The target is a peptidase C45 hydrolase domain-containing protein from the leotiomyceta fungi, and the sequence used may be one domain of it. The site combined a helical face, neighbouring strands and several loops.

Target sequence: MVTEAGIIGKVGLNSKGVGVTLNAIKAEGVDFTRLPCHLALRLALESSSRVDAIGKLGKVGVASACHITIADYTGGTGLECSSMDIAWLNMGDFMESRPDIITHTNHFVHNHKNGLKSMMFMPDSEARLARLRELLAQSGPKPEFERIEEILKDEKGYPTSICRQAKGENTTSTLFSIIMNLRQLKATVIVGRPVDPQGVLELKP

Starting binder, a 115-residue nanobody (VHH): QLQLVESGGGLVQAGGSMRLSCAASRNIASDIVGWHRQAPGKQRELVAKIFFGITQYADSVKGRFTISRDNTKNTVYLQMNSLKVEDTAVYYCAAYDLVRRRNYWGQGTQVTVSS

The two are predicted to dock like this:
Amino acid sequence: MVTEAGIIGKVGLNSKGVGVTLNAIKAEGVDFTRLPCHLALRLALESSSRVDAIGKLGKVGVASACHITIADYTGGTGLECSSMDIAWLNMGDFMESRPDIITHTNHFVHNHKNGLKSMMFMPDSEARLARLRELLAQSGPKPEFERIEEILKDEKGYPTSICRQAKGENTTSTLFSIIMNLRQLKATVIVGRPVDPQGVLELKP
Amino acid sequence: QLQLVESGGGLVQAGGSMRLSCAASRNIASDIVGWHRQAPGKQRELVAKIFFGITQYADSVKGRFTISRDNTKNTVYLQMNSLKVEDTAVYYCAAYDLVRRRNYWGQGTQVTVSS
């Protein structure tokens, strides 16, 4: 499993080829009878497949708002969790997603029970999602590693672009980027802003 | 090679209830399964879907419709309560095989809600 100090359980890859990422979403409520998001991520990473992970998470539920992407060699599923329910998007799911790509940032894109909405703690989240989808539309259905790396360097909407820079009122920068190859069971970690990396690591589970 | 056969449609008065069933020719416990509907002159729309006990509904049916399944019978159900005239449509059972990345559709069953 690939982890870094201060970011425990937010991203990982296991020896069965299951990859998981978590995106923060701010929304009202906690259901204390369900798993906290970090334990839900851990449960997914202990699973033998994407289907196994989703089955476990569907049974136990998730306590509060986040988005969890789960993938393996068979495809990807995005679980948009709230205190009240889980909405999901699966690659090639009937009418709702592109066949080969799932994208998310830091806000709800699905309707949730009782009309629950995400709060805008990152006001650029919608713009980043729109730009990401635009770049991926230009890339065809199966972008290679180099194209993904190029997208992570994108600075349209600077300084709160996909590649973030702390500047002016924005106090955050991109600290790292991770690209996981689930077939090869490896992760490439780009430390620092991808336009000016401080290091590149290749890690295996 | 998955066959889906809907049953339980028919005529019902507004405010009434009806249950649709969808029998599958194989185990569908790991599939995404759902109900779609197509009203005359309209595009087919999602009504409800279920994946490992996680359910999702169209806004127009929330609180009135319930999707469920019985994996021992390879059967998916749609319980429709408080039916409205605008619920009149052909209802289709659908399944998505995640490993093969293929959609399968039933033949549809007519639901007609009279006032």

Residues are numbered sequentially along each chain, not by an antibody scheme. On the target, the helical face ran from Arg50 to Gly58, the strands supplied Thr77, Leu79 and Ile86 to Trp88, and the loops included Thr74, Asn90 to Phe94 and His110 to Lys113. All structures and binding outcomes here were computed, not measured. Each variant was compared with its parent, the best design up to that point.

## Variant 1: R101Y

Think of R101Y as a large downgrade to predicted binding. Arg101 in CDR3 had only grazed target Thr74, Met91 and Pro99, yet with tyrosine the binder could not be placed reliably. Such light contacts did not explain the loss.

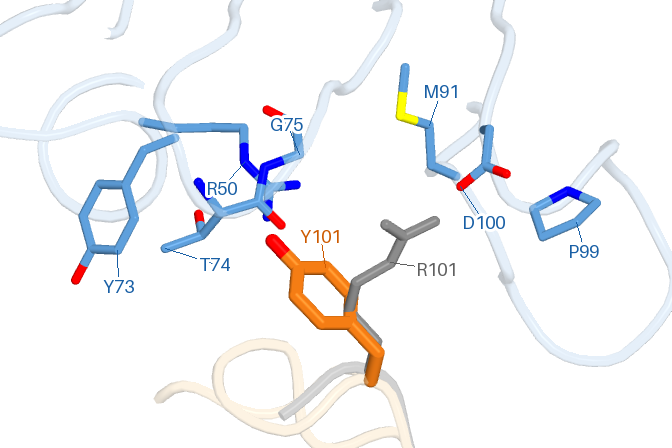
R101Y laid onto the parent's pose near target Thr74, Met91 and Pro99, with the old side chain gray, the new one orange and target residues blue. Here and below, any dashes link polar atoms that lie close in one sampled model; only those that persist from model to model count as bonds in the text.

## Variant 2: L98Y

Predicted binding deteriorated sharply after L98Y. Leu98 in CDR3 had rested against target Arg50 and Val51, and the variant had no dependable binding mode. The aromatic ring was probably too bulky beside the helix.

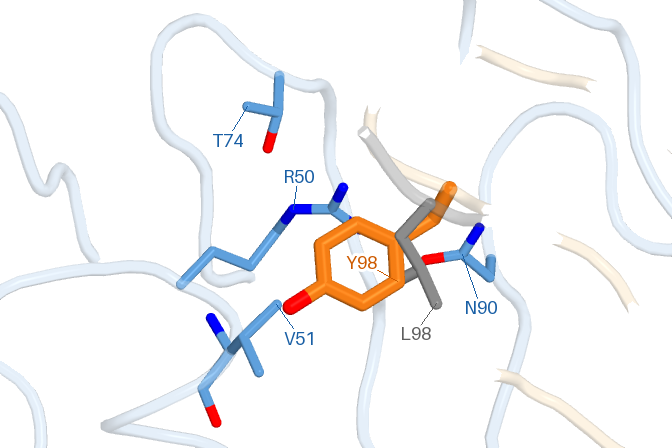
L98Y laid onto the parent's pose near target Arg50 and Val51.

## Variant 3: F52T

The F52T mutation greatly reduced predicted affinity. Phe52 in CDR2 had covered Val51, Ile54 and Gly55 on the target helix. Small, polar threonine probably could not bury that hydrophobic patch, and no convincing complex emerged.

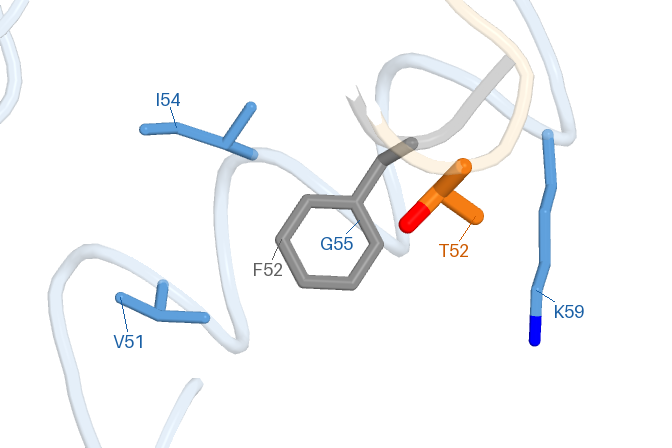
F52T beside target Val51, Ile54 and Gly55.

## Variant 4: A95G

The A95G variant's predicted binding was on par with the parent's. Ala95 in CDR3 had only brushed target Phe94, and glycine made no lasting contact, so the methyl group apparently mattered little. The starting design remained the parent.

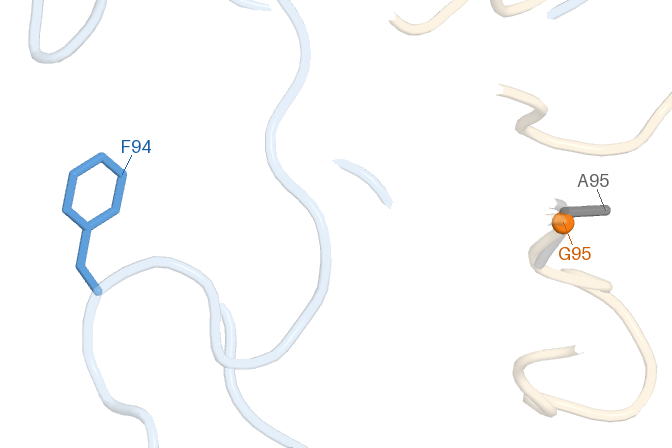
A95G beside target Phe94.

## Variant 5: F51M

Think of F51M as an upgrade to modelled binding. Methionine at this CDR2 position lay against target Ile54 and Trp88, as phenylalanine had, although binder Leu98 lost its packing with target Arg50. A flexible chain may have fitted between helix and strand better than a rigid ring. This variant became the parent.

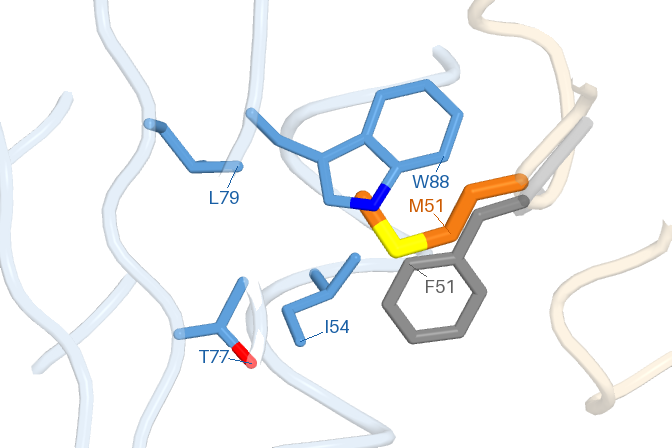
F51M beside target Ile54 and Trp88.

## Variant 6: Y96P

After Y96P, computed binding deteriorated severely. Tyr96 in CDR3 had hydrogen-bonded to the backbone of target Met91 and lain along Gly92, Asp93 and Phe94. Proline, which restricts the backbone and lacks an amide hydrogen, may have distorted CDR3, leaving the binder's placement uncertain.

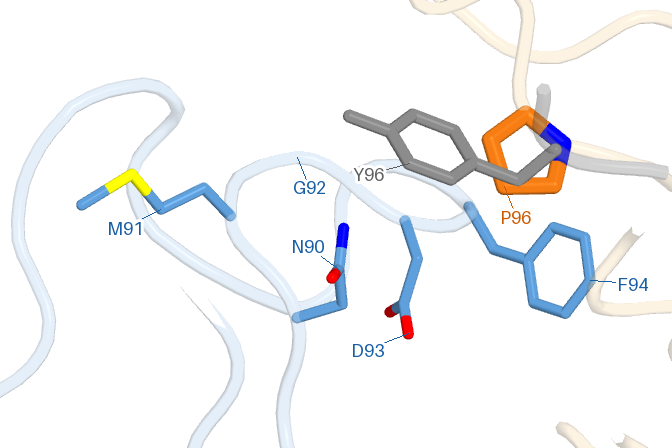
Y96P laid onto the parent's pose near target Asn90 to Phe94.

## Variant 7: K49W

The K49W mutation cut predicted affinity steeply. Lys49 in CDR2 had contacted target Trp88 and Phe94, whereas the variant gave no trustworthy complex. Added bulk and the loss of a positive charge could both have contributed.

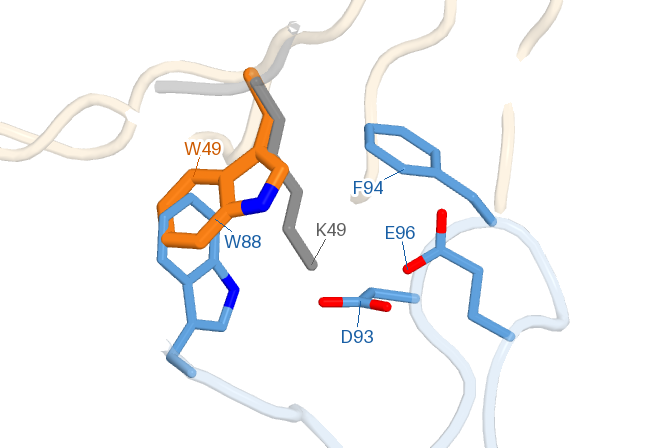
K49W laid onto the parent's pose near target Trp88, Asp93 and Phe94.

## Variant 8: V99Q

The V99Q variant was predicted to bind about as well as the parent. Val99 in CDR3 had skimmed target Val51 and Thr74. The longer glutamine settled against Thr74 without evident benefit and was not kept.

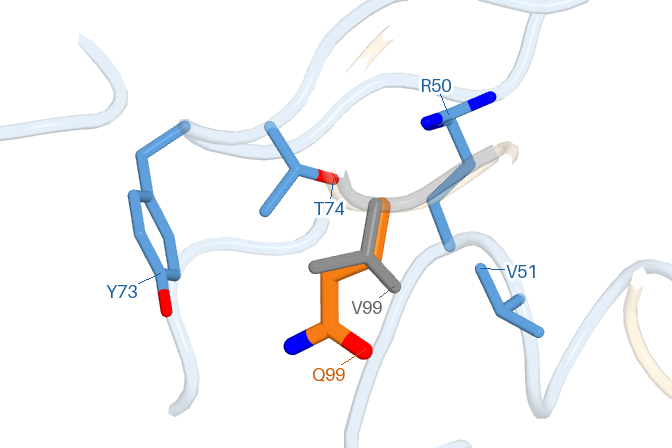
V99Q beside target Val51 and Thr74.

## Variant 9: I54V

I54V amounted to a major downgrade in predicted binding. The binder's Ile54, in CDR2, had nestled against target Gly58, Ile86 and Trp88, and with valine no reliable arrangement was found. Removing one carbon may have left this hydrophobic spot underfilled.

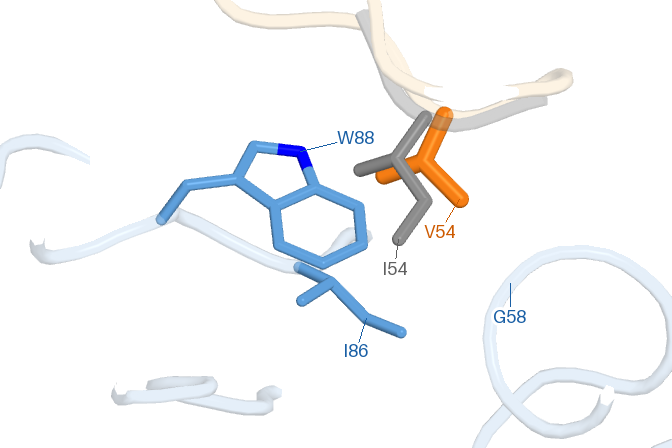
Binder I54V beside target Gly58, Ile86 and Trp88.

## Variant 10: L98T

Modelled binding deteriorated greatly after L98T. Binder Leu98 had touched target Val51 and hydrogen-bonded through its own backbone to target Arg50, while the variant could not be positioned with confidence. Together with the tyrosine result, this suggested a need for leucine's size and nonpolar character.

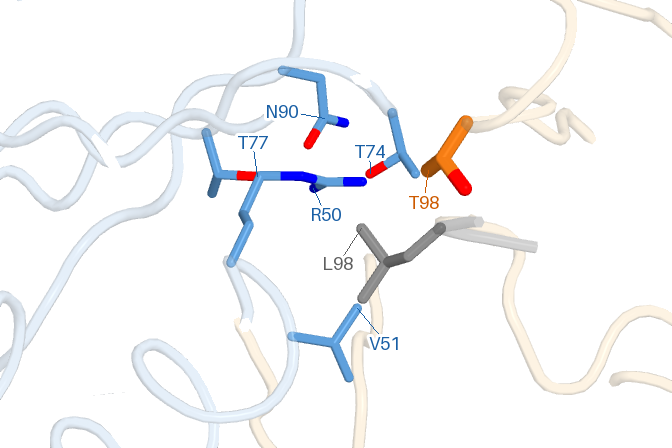
L98T beside target Arg50 and Val51.

## Variant 11: Y96L

The Y96L mutation enhanced predicted affinity. Leucine kept contact with target Gly92 and Phe94 but gave up the Asp93 contact and the hydrogen bond to Met91. Binder Asn103 also lost its bond to the backbone of target Phe94. In exchange, binder Leu98 and Arg101 gained packing with target Asn90 and Met91, respectively, so the smaller side chain may have let CDR3 settle better. This variant, carrying F51M and Y96L, became the parent.

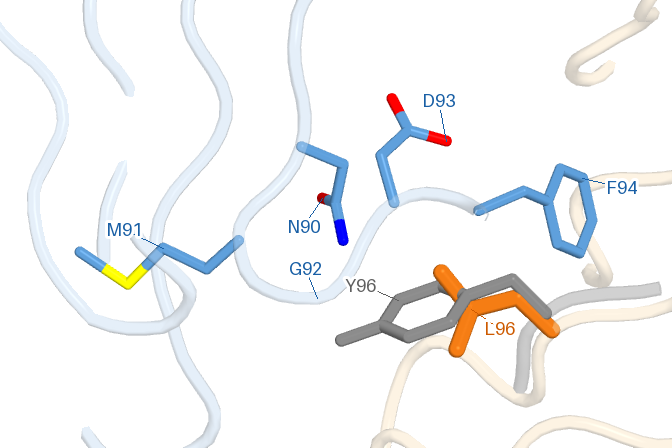
Y96L beside target Met91, Gly92 and Phe94.

## Variant 12: Q56W

The Q56W variant's computed binding was weaker than the parent's. Gln56 in CDR2 had lain against target Ala87 and Trp88 and hydrogen-bonded to the Trp88 backbone. Tryptophan retained only packing with Trp88, suggesting that this strand was better served by a polar partner.

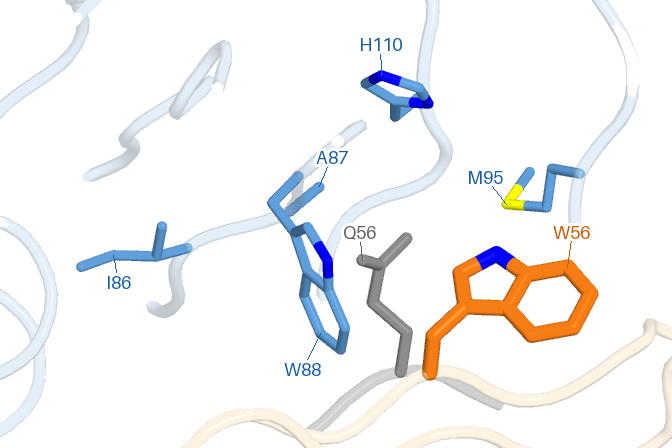
Q56W beside target Ala87 and Trp88.

## Variant 13: I32E

Think of I32E as an upgrade to predicted binding. Ile32 in CDR1 had leaned on target Trp88, Asn90 and Phe94. Glutamate still packed against Trp88 and added hydrogen bonds to it and Asn90, while binder Gln56 gained one to target His110. These bonds apparently outweighed the loss of binder Lys49's salt bridge to target Asp93 and of the contacts from binder positions 32, 36 and 94 to target Phe94. I32E joined the parent.

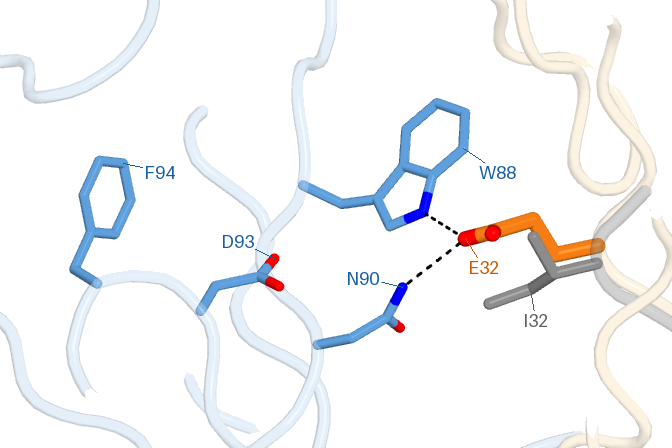
I32E beside target Trp88, Asn90 and Phe94.

## Variant 14: K49R

Predicted binding remained comparable after K49R. Arginine preserved lysine's charge and its packing against target Trp88, and added a hydrogen bond to that residue's backbone. Binder Gln56 lost its bond to target His110, perhaps cancelling the gain. Lysine was retained.

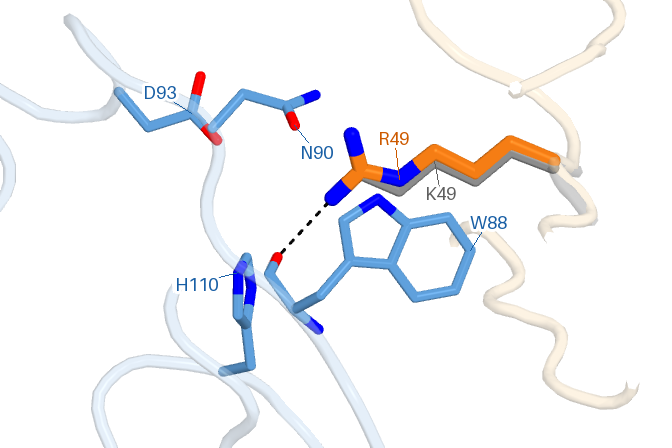
K49R beside target Trp88 and His110.

## Variant 15: K49L

The K49L mutation reduced modelled affinity. Leucine still met target Trp88, but binder Gln56 lost its bond to target His110, and framework Asp59 lost its packing with target Asn111. Across the three replacements, position 49 appeared to prefer a long, positively charged side chain.

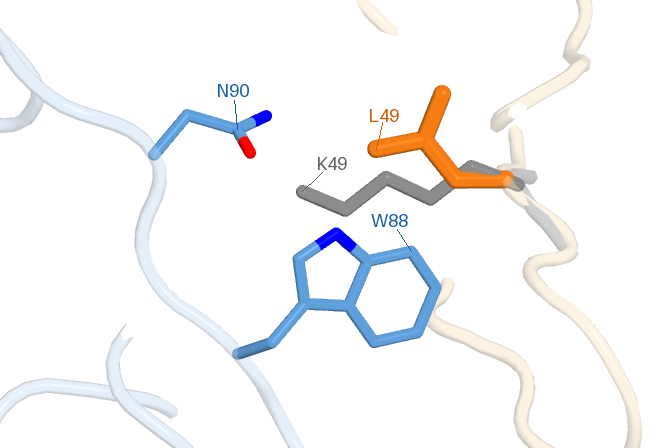
K49L beside target Trp88 and Asn90.

## Variant 16: M51W

The M51W variant was predicted to bind more weakly than the parent. Tryptophan kept methionine's contacts with target Ile54 and Trp88 and also reached Thr77 and Asn90, while binder Glu32 and His36 picked up target Phe94. However, Glu32 came close to the like-charged target Asp93, and binder Asp59 lost its packing with target Asn111. The large ring may have shifted the binder unfavorably.

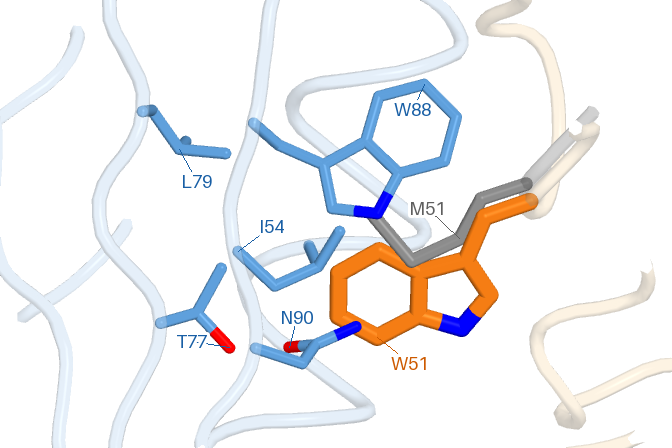
M51W beside target Ile54, Thr77, Trp88 and Asn90.

## Variant 17: M51L

Think of M51L as a neutral mutation for predicted binding. Leucine met target Ile54 and Trp88 just as methionine had, although binder Asp59 no longer packed against target Asn111. Either medium-sized nonpolar side chain seemed to fit, and methionine stayed.

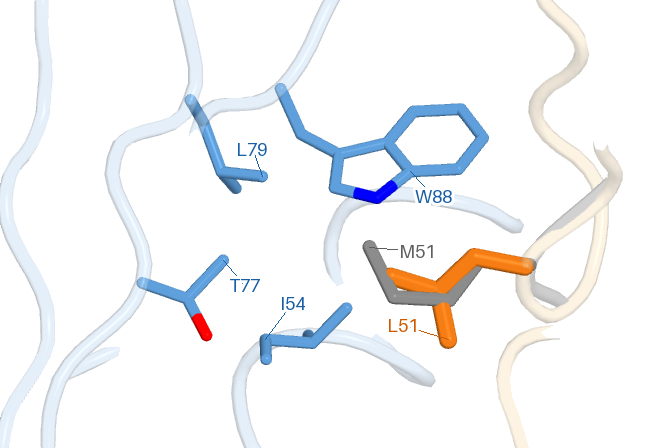
M51L beside target Ile54 and Trp88.

## The final design

The best design was variant 13, which combined I32E, F51M and Y96L. Its predicted binding was far better than that of the starting design, and its interface was modelled with confidence.

Final sequence: QLQLVESGGGLVQAGGSMRLSCAASRNIASDEVGWHRQAPGKQRELVAKIMFGITQYADSVKGRFTISRDNTKNTVYLQMNSLKVEDTAVYYCAALDLVRRRNYWGQGTQVTVSS

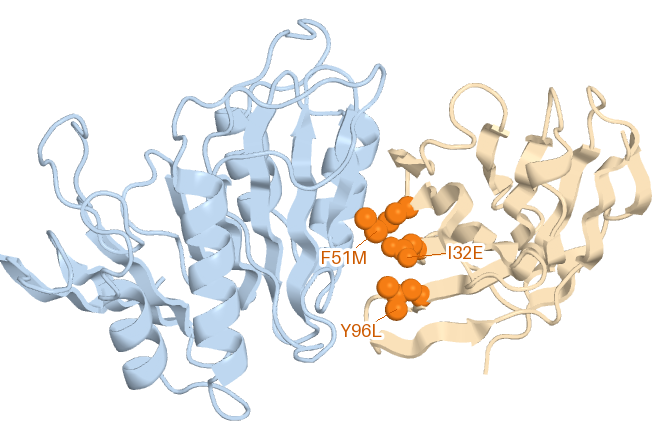
The final complex, with the target pale blue, the binder pale orange and the side chains changed by I32E, F51M and Y96L as orange spheres.

## What this target wants from a binder

The predictions favored a hydrophobic core over the target helix and Trp88. On the binder, that meant methionine or leucine at 51, phenylalanine at 52, isoleucine at 54 and leucine at 98. Around the core they favored polar partners: Glu32 for target Trp88 and Asn90, Gln56 for the target's Trp88 backbone and His110, and lysine or arginine at 49. Framework Asp59 and Lys62 hydrogen-bonded to target Asn111 and the His112 backbone, respectively, but were never varied.

In CDR3, the predictions preferred leucine at 96, although it was not among the final contacts, and arginine at 101, which ended against target Met91. Positions 95 and 99 each tolerated the one mutation tried. The predictions argued against shrinking binder positions 52, 54 or 98, removing the charge at 49, placing proline at 96, or putting aromatic rings at 49, 51, 56, 98 or 101.